Mutating a nanobody against a Rieske 2Fe-2S domain-containing protein

The target was a Rieske 2Fe-2S domain-containing protein from a Deltaproteobacteria bacterium.

Target sequence: MIPVADLGEVPPGRKLGRRVAGTRILLVNAGSGIHAYEDRCRHRDVPLCDGKLEQGVLTCPAHEWRYDADTGCAIERPGVRLRRFPVRIEAARILVDIGGSR

Starting nanobody, numbered sequentially along the chain: QVQLQESGGGLVQAGGSLRLSCAASGGTLDDYLVGWFRQAPGKEREFVAASLWSYGFIYYADSVRGRFTISRDNAKNTVYLEMNSLKPEDTAVYYCAADDIKYRISVRPEYFDFWGQGTQVTVSS

The structures and binding effects described here, however plausible, were predicted rather than measured.

1. With Leu52→Ile, Phe57→Arg and Ile101→Pro, the binder's predicted association with the target deteriorated sharply. Phe57, in the binder's CDR2 loop, had rested against the target's Leu7, Pro11 and Pro12, while the other two residues only grazed the target. The variant could not be placed reliably, so its new contacts were unknown, but a charged arginine probably suited that nonpolar patch poorly.

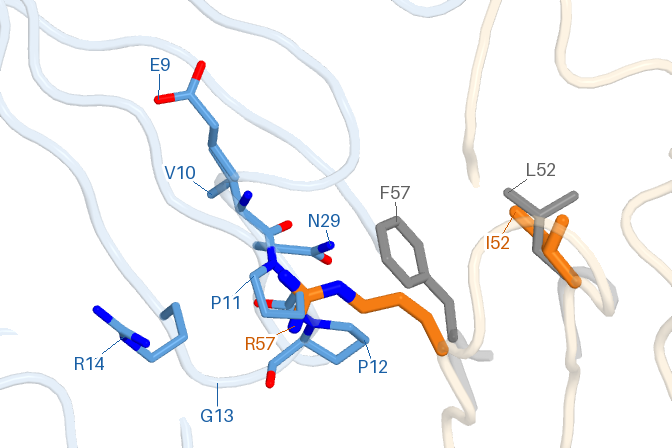
Phe57→Arg and Leu52→Ile are overlaid on the earlier pose near target Pro11, Pro12 and Arg14, with old side chains gray, new ones orange and target residues blue. These views use one predicted model apiece and draw its polar contacts as dashes; the discussion ignores those that don't recur across predictions.

2. Together, Phe57→Leu, Asp100→Arg and Lys102→Tyr were predicted to strongly disfavor binding. Leucine kept binder position 57 hydrophobic but gave up the flat ring, a shape that stacks well against prolines. The binder's Asp100 had made no lasting target contact, although reversing its charge could have disturbed the CDR3 loop. No dependable model of the complex emerged to separate these possibilities.

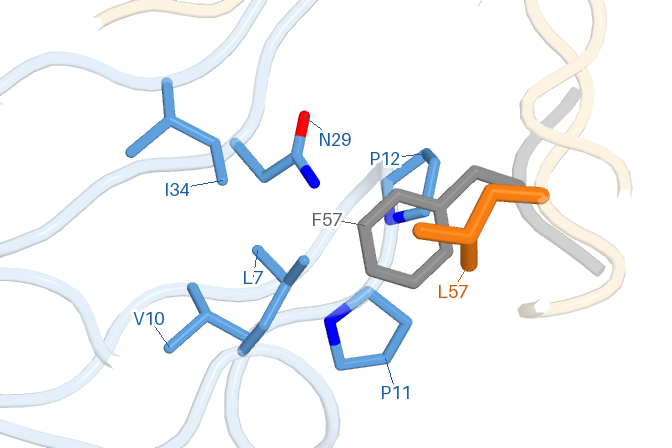
Phe57→Leu is overlaid on the earlier pose beside target Leu7, Pro11 and Pro12.

3. The binder bearing Trp53→Glu, Phe57→Lys and Asp100→Thr was expected to engage the target far less tightly than the working design. Of the three original residues, only Phe57 had touched the target consistently. Putting a charge against the target's leucine and prolines was again a plausible cause, though the other mutations might have altered loop shape.

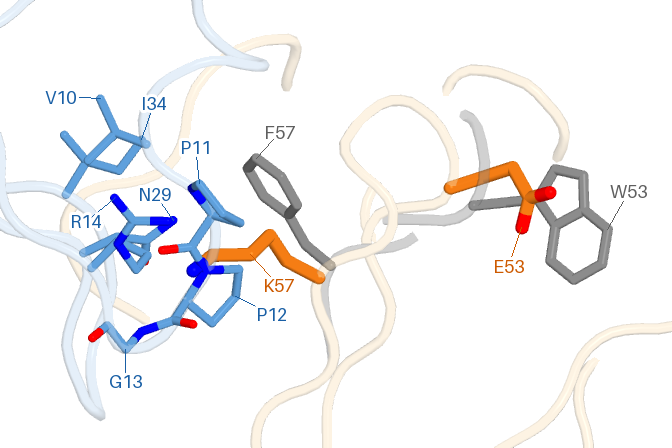
Phe57→Lys and Trp53→Glu are overlaid on the earlier pose, with target Pro11, Pro12 and Arg14.

4. The computed verdict on Phe57→Val, Tyr103→Gly and Ile105→Val was greatly reduced binding. The binder's Ile105 had nestled among the target's Leu7, Ile34 and Ile89, with a backbone hydrogen bond to Ile34. Both new valines were nonpolar but smaller than the residues they replaced, and may have left gaps at two hydrophobic contacts at once.

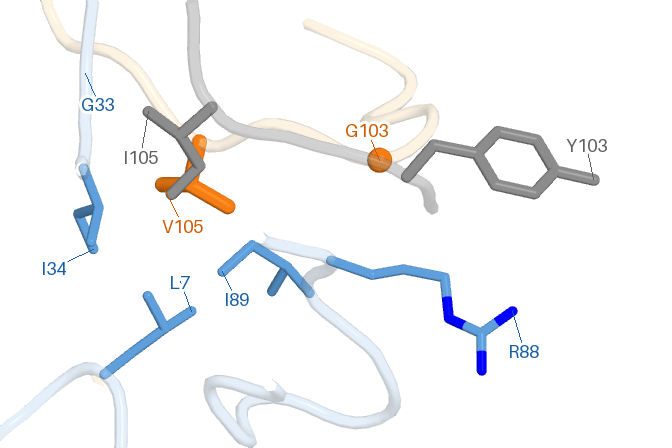
Ile105→Val and Tyr103→Gly are shown with target Leu7, Ile34, Arg88 and Ile89.

5. With Phe57→Gln, Ile105→Thr and Ser106→Gln, the modelled association became much weaker. The binder's Ser106 had only brushed the target's Ser32 and Gly33, so the more obvious losses lay at the other two positions. Threonine branches like isoleucine but carries a hydroxyl, and glutamine ends in an amide. Burying these polar groups against nonpolar target residues was probably costly.

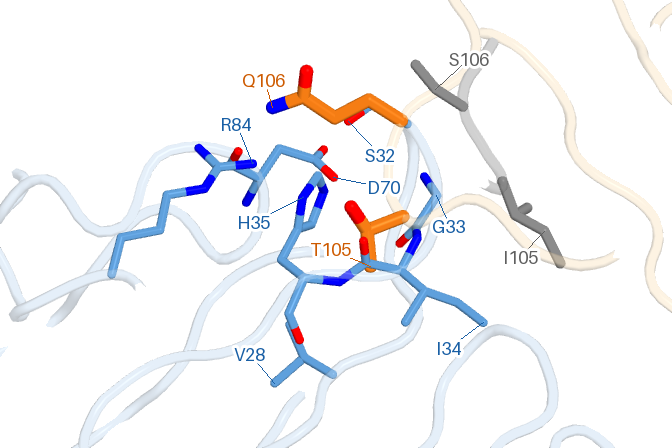
Ile105→Thr and Ser106→Gln are overlaid on the earlier pose near target Ser32, Gly33 and Ile34.

6. Introducing Ile101→Leu, Tyr103→Phe and Val107→Asp within CDR3 strongly disfavored predicted binding. The first two were conservative mutations at lightly touching positions. The binder's Val107, however, had lain against the target's Ser32, their backbones joined by a hydrogen bond. Aspartate could in principle keep that bond, but partly burying its charge may have been unfavorable. The variant gave no trustworthy pose in which to check this.

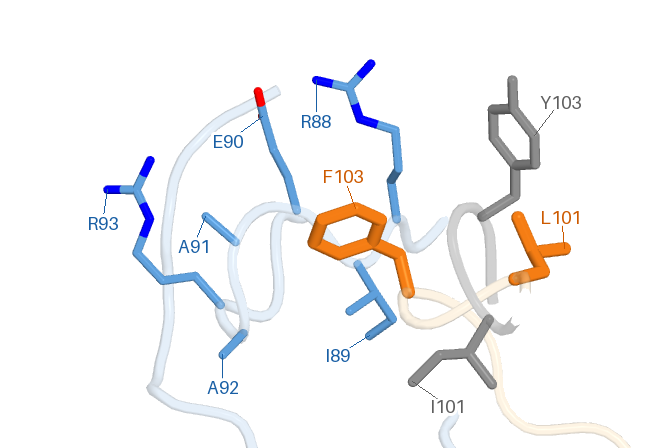
Tyr103→Phe and Ile101→Leu are overlaid on the earlier pose near target Arg88, Ile89 and Glu90.

7. The binder carrying Phe57→Met, Tyr103→Gln and Ser106→Gln was predicted to hold the target much less tightly than the working design. Methionine is hydrophobic but flexible, and may have been a poor substitute for a rigid ring against the target's Pro11 and Pro12. The two glutamines replaced residues with only marginal contacts, yet could have shared in the loss.

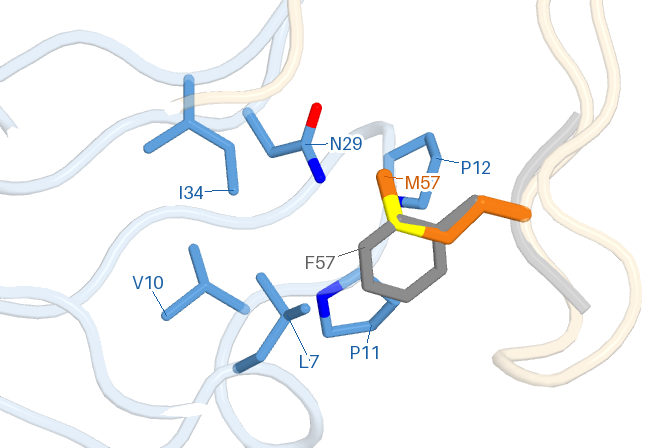
Phe57→Met is overlaid on the earlier pose beside target Leu7, Pro11 and Pro12.

8. For Tyr55→Ser, Ile105→Phe and Val107→Leu, the verdict was a large drop in predicted binding. The binder's Tyr55 had covered Leu7 and Gly8 in a helical stretch of the target, and serine was probably too short to do the same. Phenylalanine, meanwhile, may have been too bulky for the space among the target's Leu7, Ile34 and Ile89.

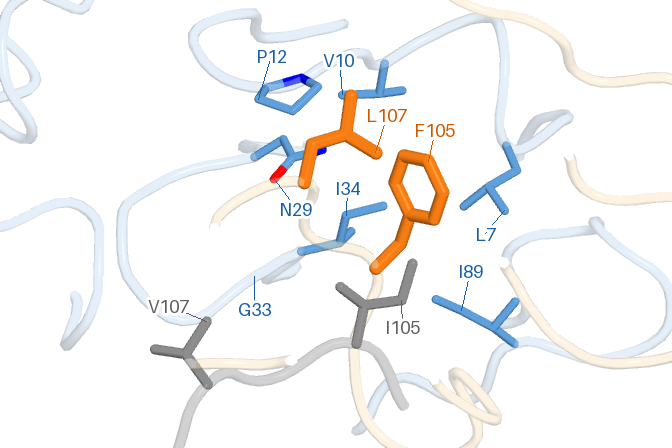
Ile105→Phe and Val107→Leu are shown with target Leu7, Gly33, Ile34 and Ile89.

9. With Leu52→Lys, Tyr55→Leu and Tyr59→Leu, the computed association deteriorated severely. The binder's Tyr59 had contacted the target's Pro12, Asn29 and Gly33 and formed a hydrogen bond to Asn29. A leucine side chain offered neither the same reach nor a hydrogen-bonding group. Losing two aromatic rings while adding a charge near the target's Leu7 plausibly undermined the CDR2 contact surface.

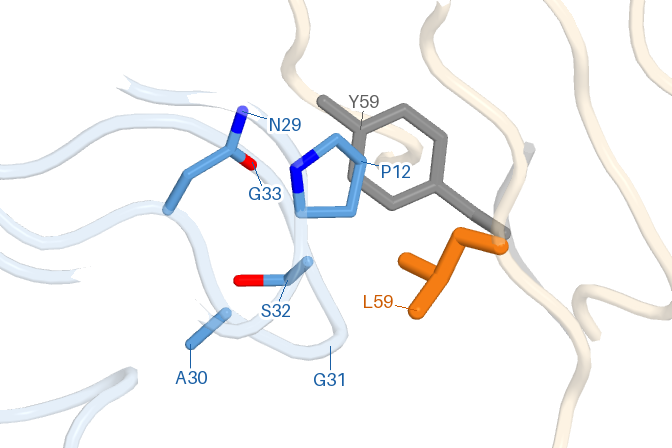
Tyr59→Leu is overlaid on the earlier pose near target Pro12, Asn29 and Gly33.

10. The combination of Lys102→Ser, Arg104→Gly and Ser106→Thr within CDR3 was predicted to favor binding, and this variant became the working design. Where the binder's Lys102 had only skimmed the target's Arg88 and Ile89, Ser102 formed a backbone-to-backbone hydrogen bond with Ile89, a strand residue. The binder's Ile101 also settled against Ile89, although its Ile105 lost contact with the target's Leu7. Gly104 and Thr106 themselves touched the target only lightly. Glycine's flexibility may have let the loop approach the strand, and removing positive charges near the target's Arg88 may have helped, but no mutation was tested alone.

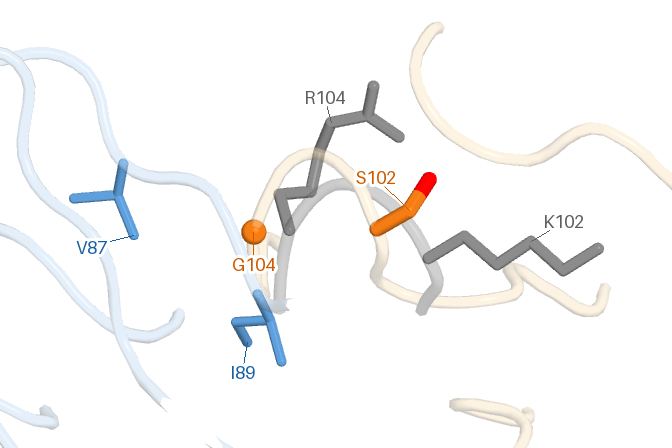
Lys102→Ser and Arg104→Gly are shown with target Val87 and Ile89.

11. The binder bearing Phe57→Tyr, Tyr59→Leu and Tyr103→Glu was expected to engage the target far less tightly than the new working design. In that design, the binder's Tyr103 had leaned on the target's Arg88, so all three mutations altered existing contacts. With no reliable pose, the cause stayed uncertain. Leucine at binder position 59 presumably again forfeited the hydrogen bond to the target's Asn29, and the added hydroxyl at 57 could not be judged separately.

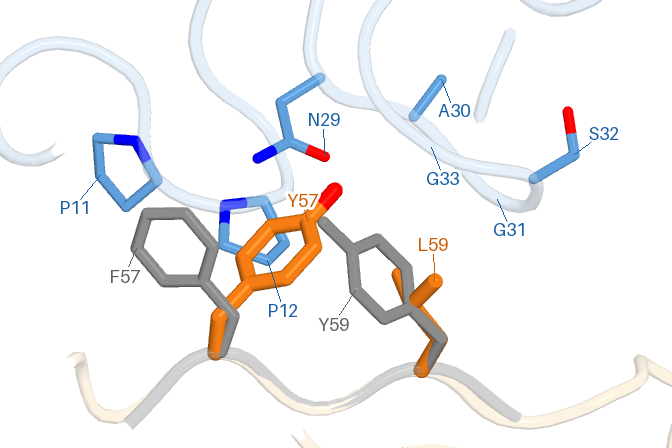
Phe57→Tyr and Tyr59→Leu are overlaid on the earlier pose near target Pro11, Pro12 and Asn29.

12. The predicted verdict on Ile58→Leu, Tyr59→Gly and Ile101→Val was much weaker binding. Glycine removed the whole side chain that had spanned the target's Pro12, Asn29 and Gly33, making it the likeliest cause. Valine also shortened the residue resting on the target's Ile89, whereas the binder's Ile58 had made only glancing contact with the target's Pro12.

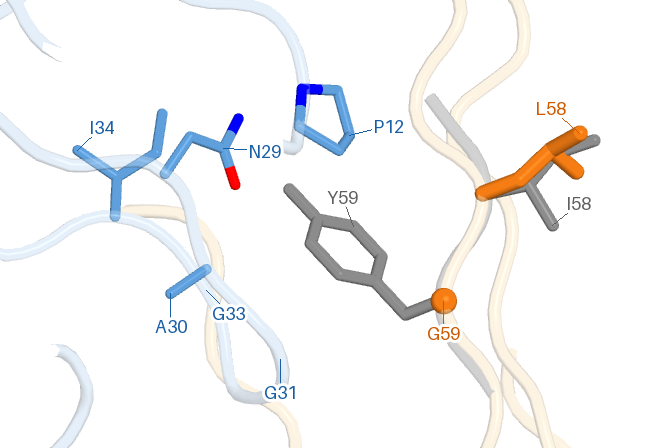
Tyr59→Gly and Ile58→Leu are overlaid on the earlier pose near target Pro12, Asn29 and Gly33.

13. With Tyr55→Phe, Tyr103→Leu and Ile105→Phe, the modelled association fell off steeply. Binder position 55 kept its ring and lost only a hydroxyl, while position 103 lost the ring that had met the target's Arg88. As in variant 8, phenylalanine at binder position 105 may have crowded the target's Ile34 and Ile89 and strained the neighboring backbone hydrogen bond.

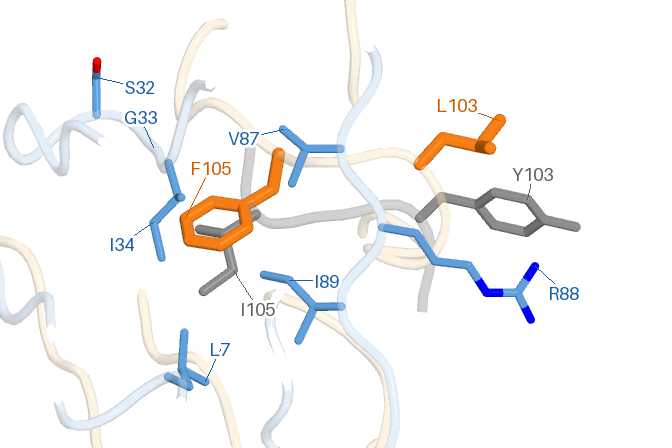
Ile105→Phe and Tyr103→Leu are shown with target Ile34, Arg88 and Ile89.

14. Making Tyr55→Ser, Phe57→Thr and Gly104→Tyr in the binding loops heavily disfavored computed binding. Two small polar residues replaced the rings that had covered the target's Leu7, Gly8, Pro11 and Pro12, which could have been enough to explain the loss. Tyrosine at binder position 104 also restored bulk and limited backbone freedom beside the target strand running from Val87 to Ile89.

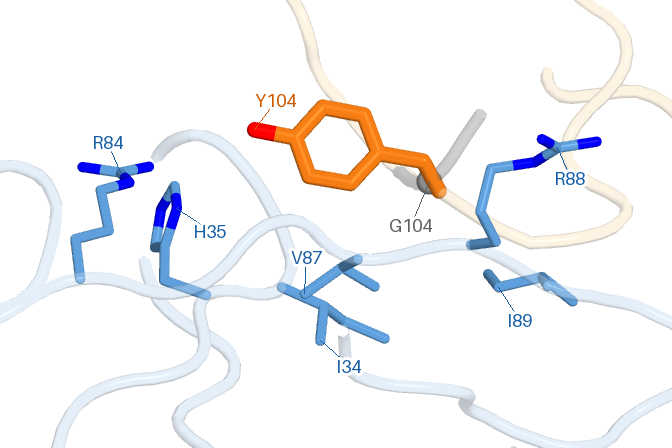
Gly104→Tyr is overlaid on the earlier pose near target Val87, Arg88 and Ile89.

15. The binder bearing Ser102→Lys, Tyr103→Glu and Thr106→Ser was predicted to engage the target more tightly than the working design, and took its place. Two of these mutations restored starting residues. The binder's Lys102 kept the backbone hydrogen bond to the target's Ile89, so that bond had not required serine, and its Ile105 regained contact with the target's Leu7. Glu103 only grazed the target's Val87 and Arg88, where tyrosine had pressed against Arg88. Its negative charge may have complemented that arginine, but no salt bridge was seen. The same glutamate had appeared in variant 11, which suggested that the loss there came from the CDR2 mutations.

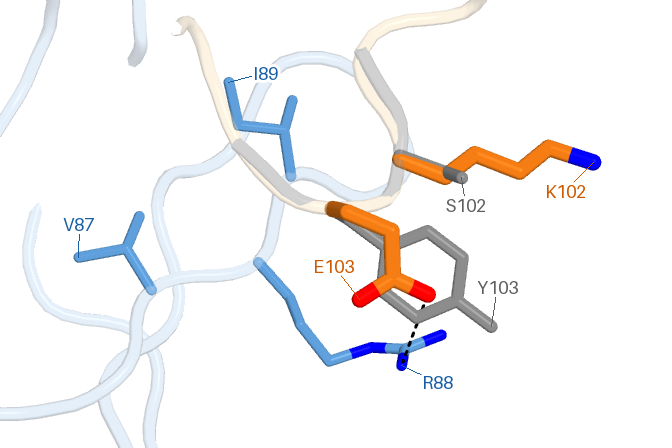
Ser102→Lys and Tyr103→Glu are shown with target Val87, Arg88 and Ile89.

16. The verdict on Trp53→Glu, Ser54→Arg and Lys102→Tyr was sharply reduced binding in the prediction. The contacts did not explain this well: the binder's Trp53 and Ser54 had no persistent target partners, and its Lys102 bonded to the target's Ile89 through backbone atoms that tyrosine also has. An indirect effect on loop shape was possible.

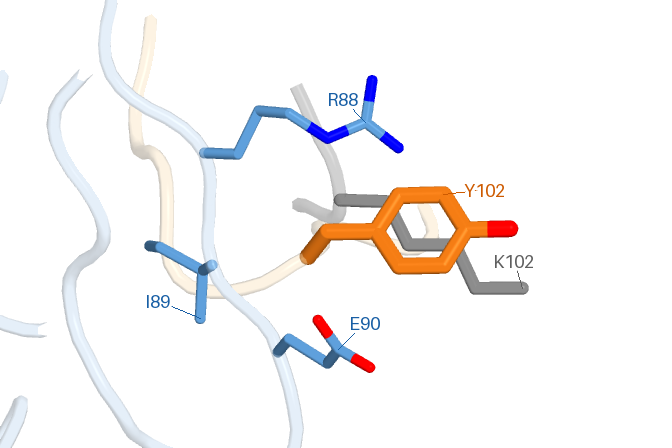
Lys102→Tyr is overlaid on the earlier pose near target Arg88, Ile89 and Glu90.

17. With Tyr55→Met, Ile101→Phe and Ile105→Gln, the predicted association worsened greatly. Glutamine put a polar amide where isoleucine had fitted among the target's Leu7, Ile34 and Ile89, a likely mismatch. The other mutations removed a ring from beside the target's Leu7 and Gly8 and added one beside its Ile89, and either could have contributed.

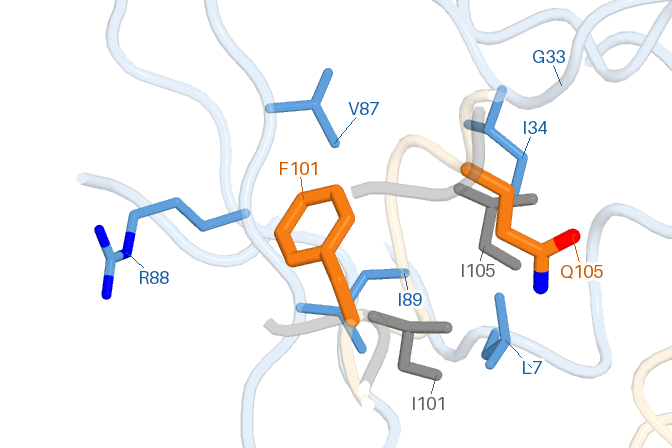
Ile105→Gln and Ile101→Phe are overlaid on the earlier pose near target Leu7, Ile34 and Ile89.

The best design overall was variant 15: QVQLQESGGGLVQAGGSLRLSCAASGGTLDDYLVGWFRQAPGKEREFVAASLWSYGFIYYADSVRGRFTISRDNAKNTVYLEMNSLKPEDTAVYYCAADDIKEGISVRPEYFDFWGQGTQVTVSS

It differed from the start only by Tyr103→Glu and Arg104→Gly, yet its predicted binding was far better. Confidence in its modelled interface was moderate.

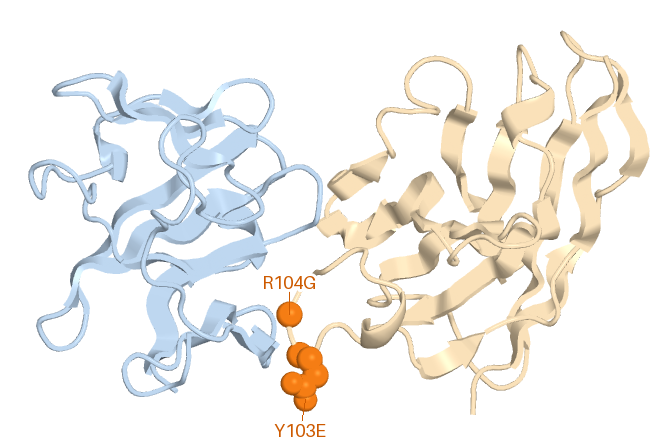
The whole final complex is shown with the target pale blue, the binder pale orange and the mutated positions, Tyr103→Glu and Arg104→Gly, as orange spheres.

For this target, the predictions favored three aromatic residues in the binder's CDR2: Tyr55 over the target's Leu7 and Gly8, Phe57 against its Leu7, Pro11 and Pro12, and Tyr59 hydrogen-bonded to its Asn29. In CDR3 they favored medium-sized, branched hydrophobic side chains, with Ile101 on the target's Ile89, Ile105 among its Leu7, Ile34 and Ile89, and Val107 on its Ser32. Backbone hydrogen bonds tied binder positions 102, 105 and 107 to the target's Ile89, Ile34 and Ser32, respectively. Both improved designs had glycine at 104, with either serine or lysine at 102, and the best had glutamate at 103. The binder's Arg108 lay near the target's Arg84, a possible repulsion that went untested.

The predictions disfavored variants that replaced the CDR2 aromatics, made binder position 105 smaller, bulkier or polar, or altered Ile101 or Val107. Because every variant carried three mutations, these warnings applied to combinations and did not establish that each substitution was harmful alone.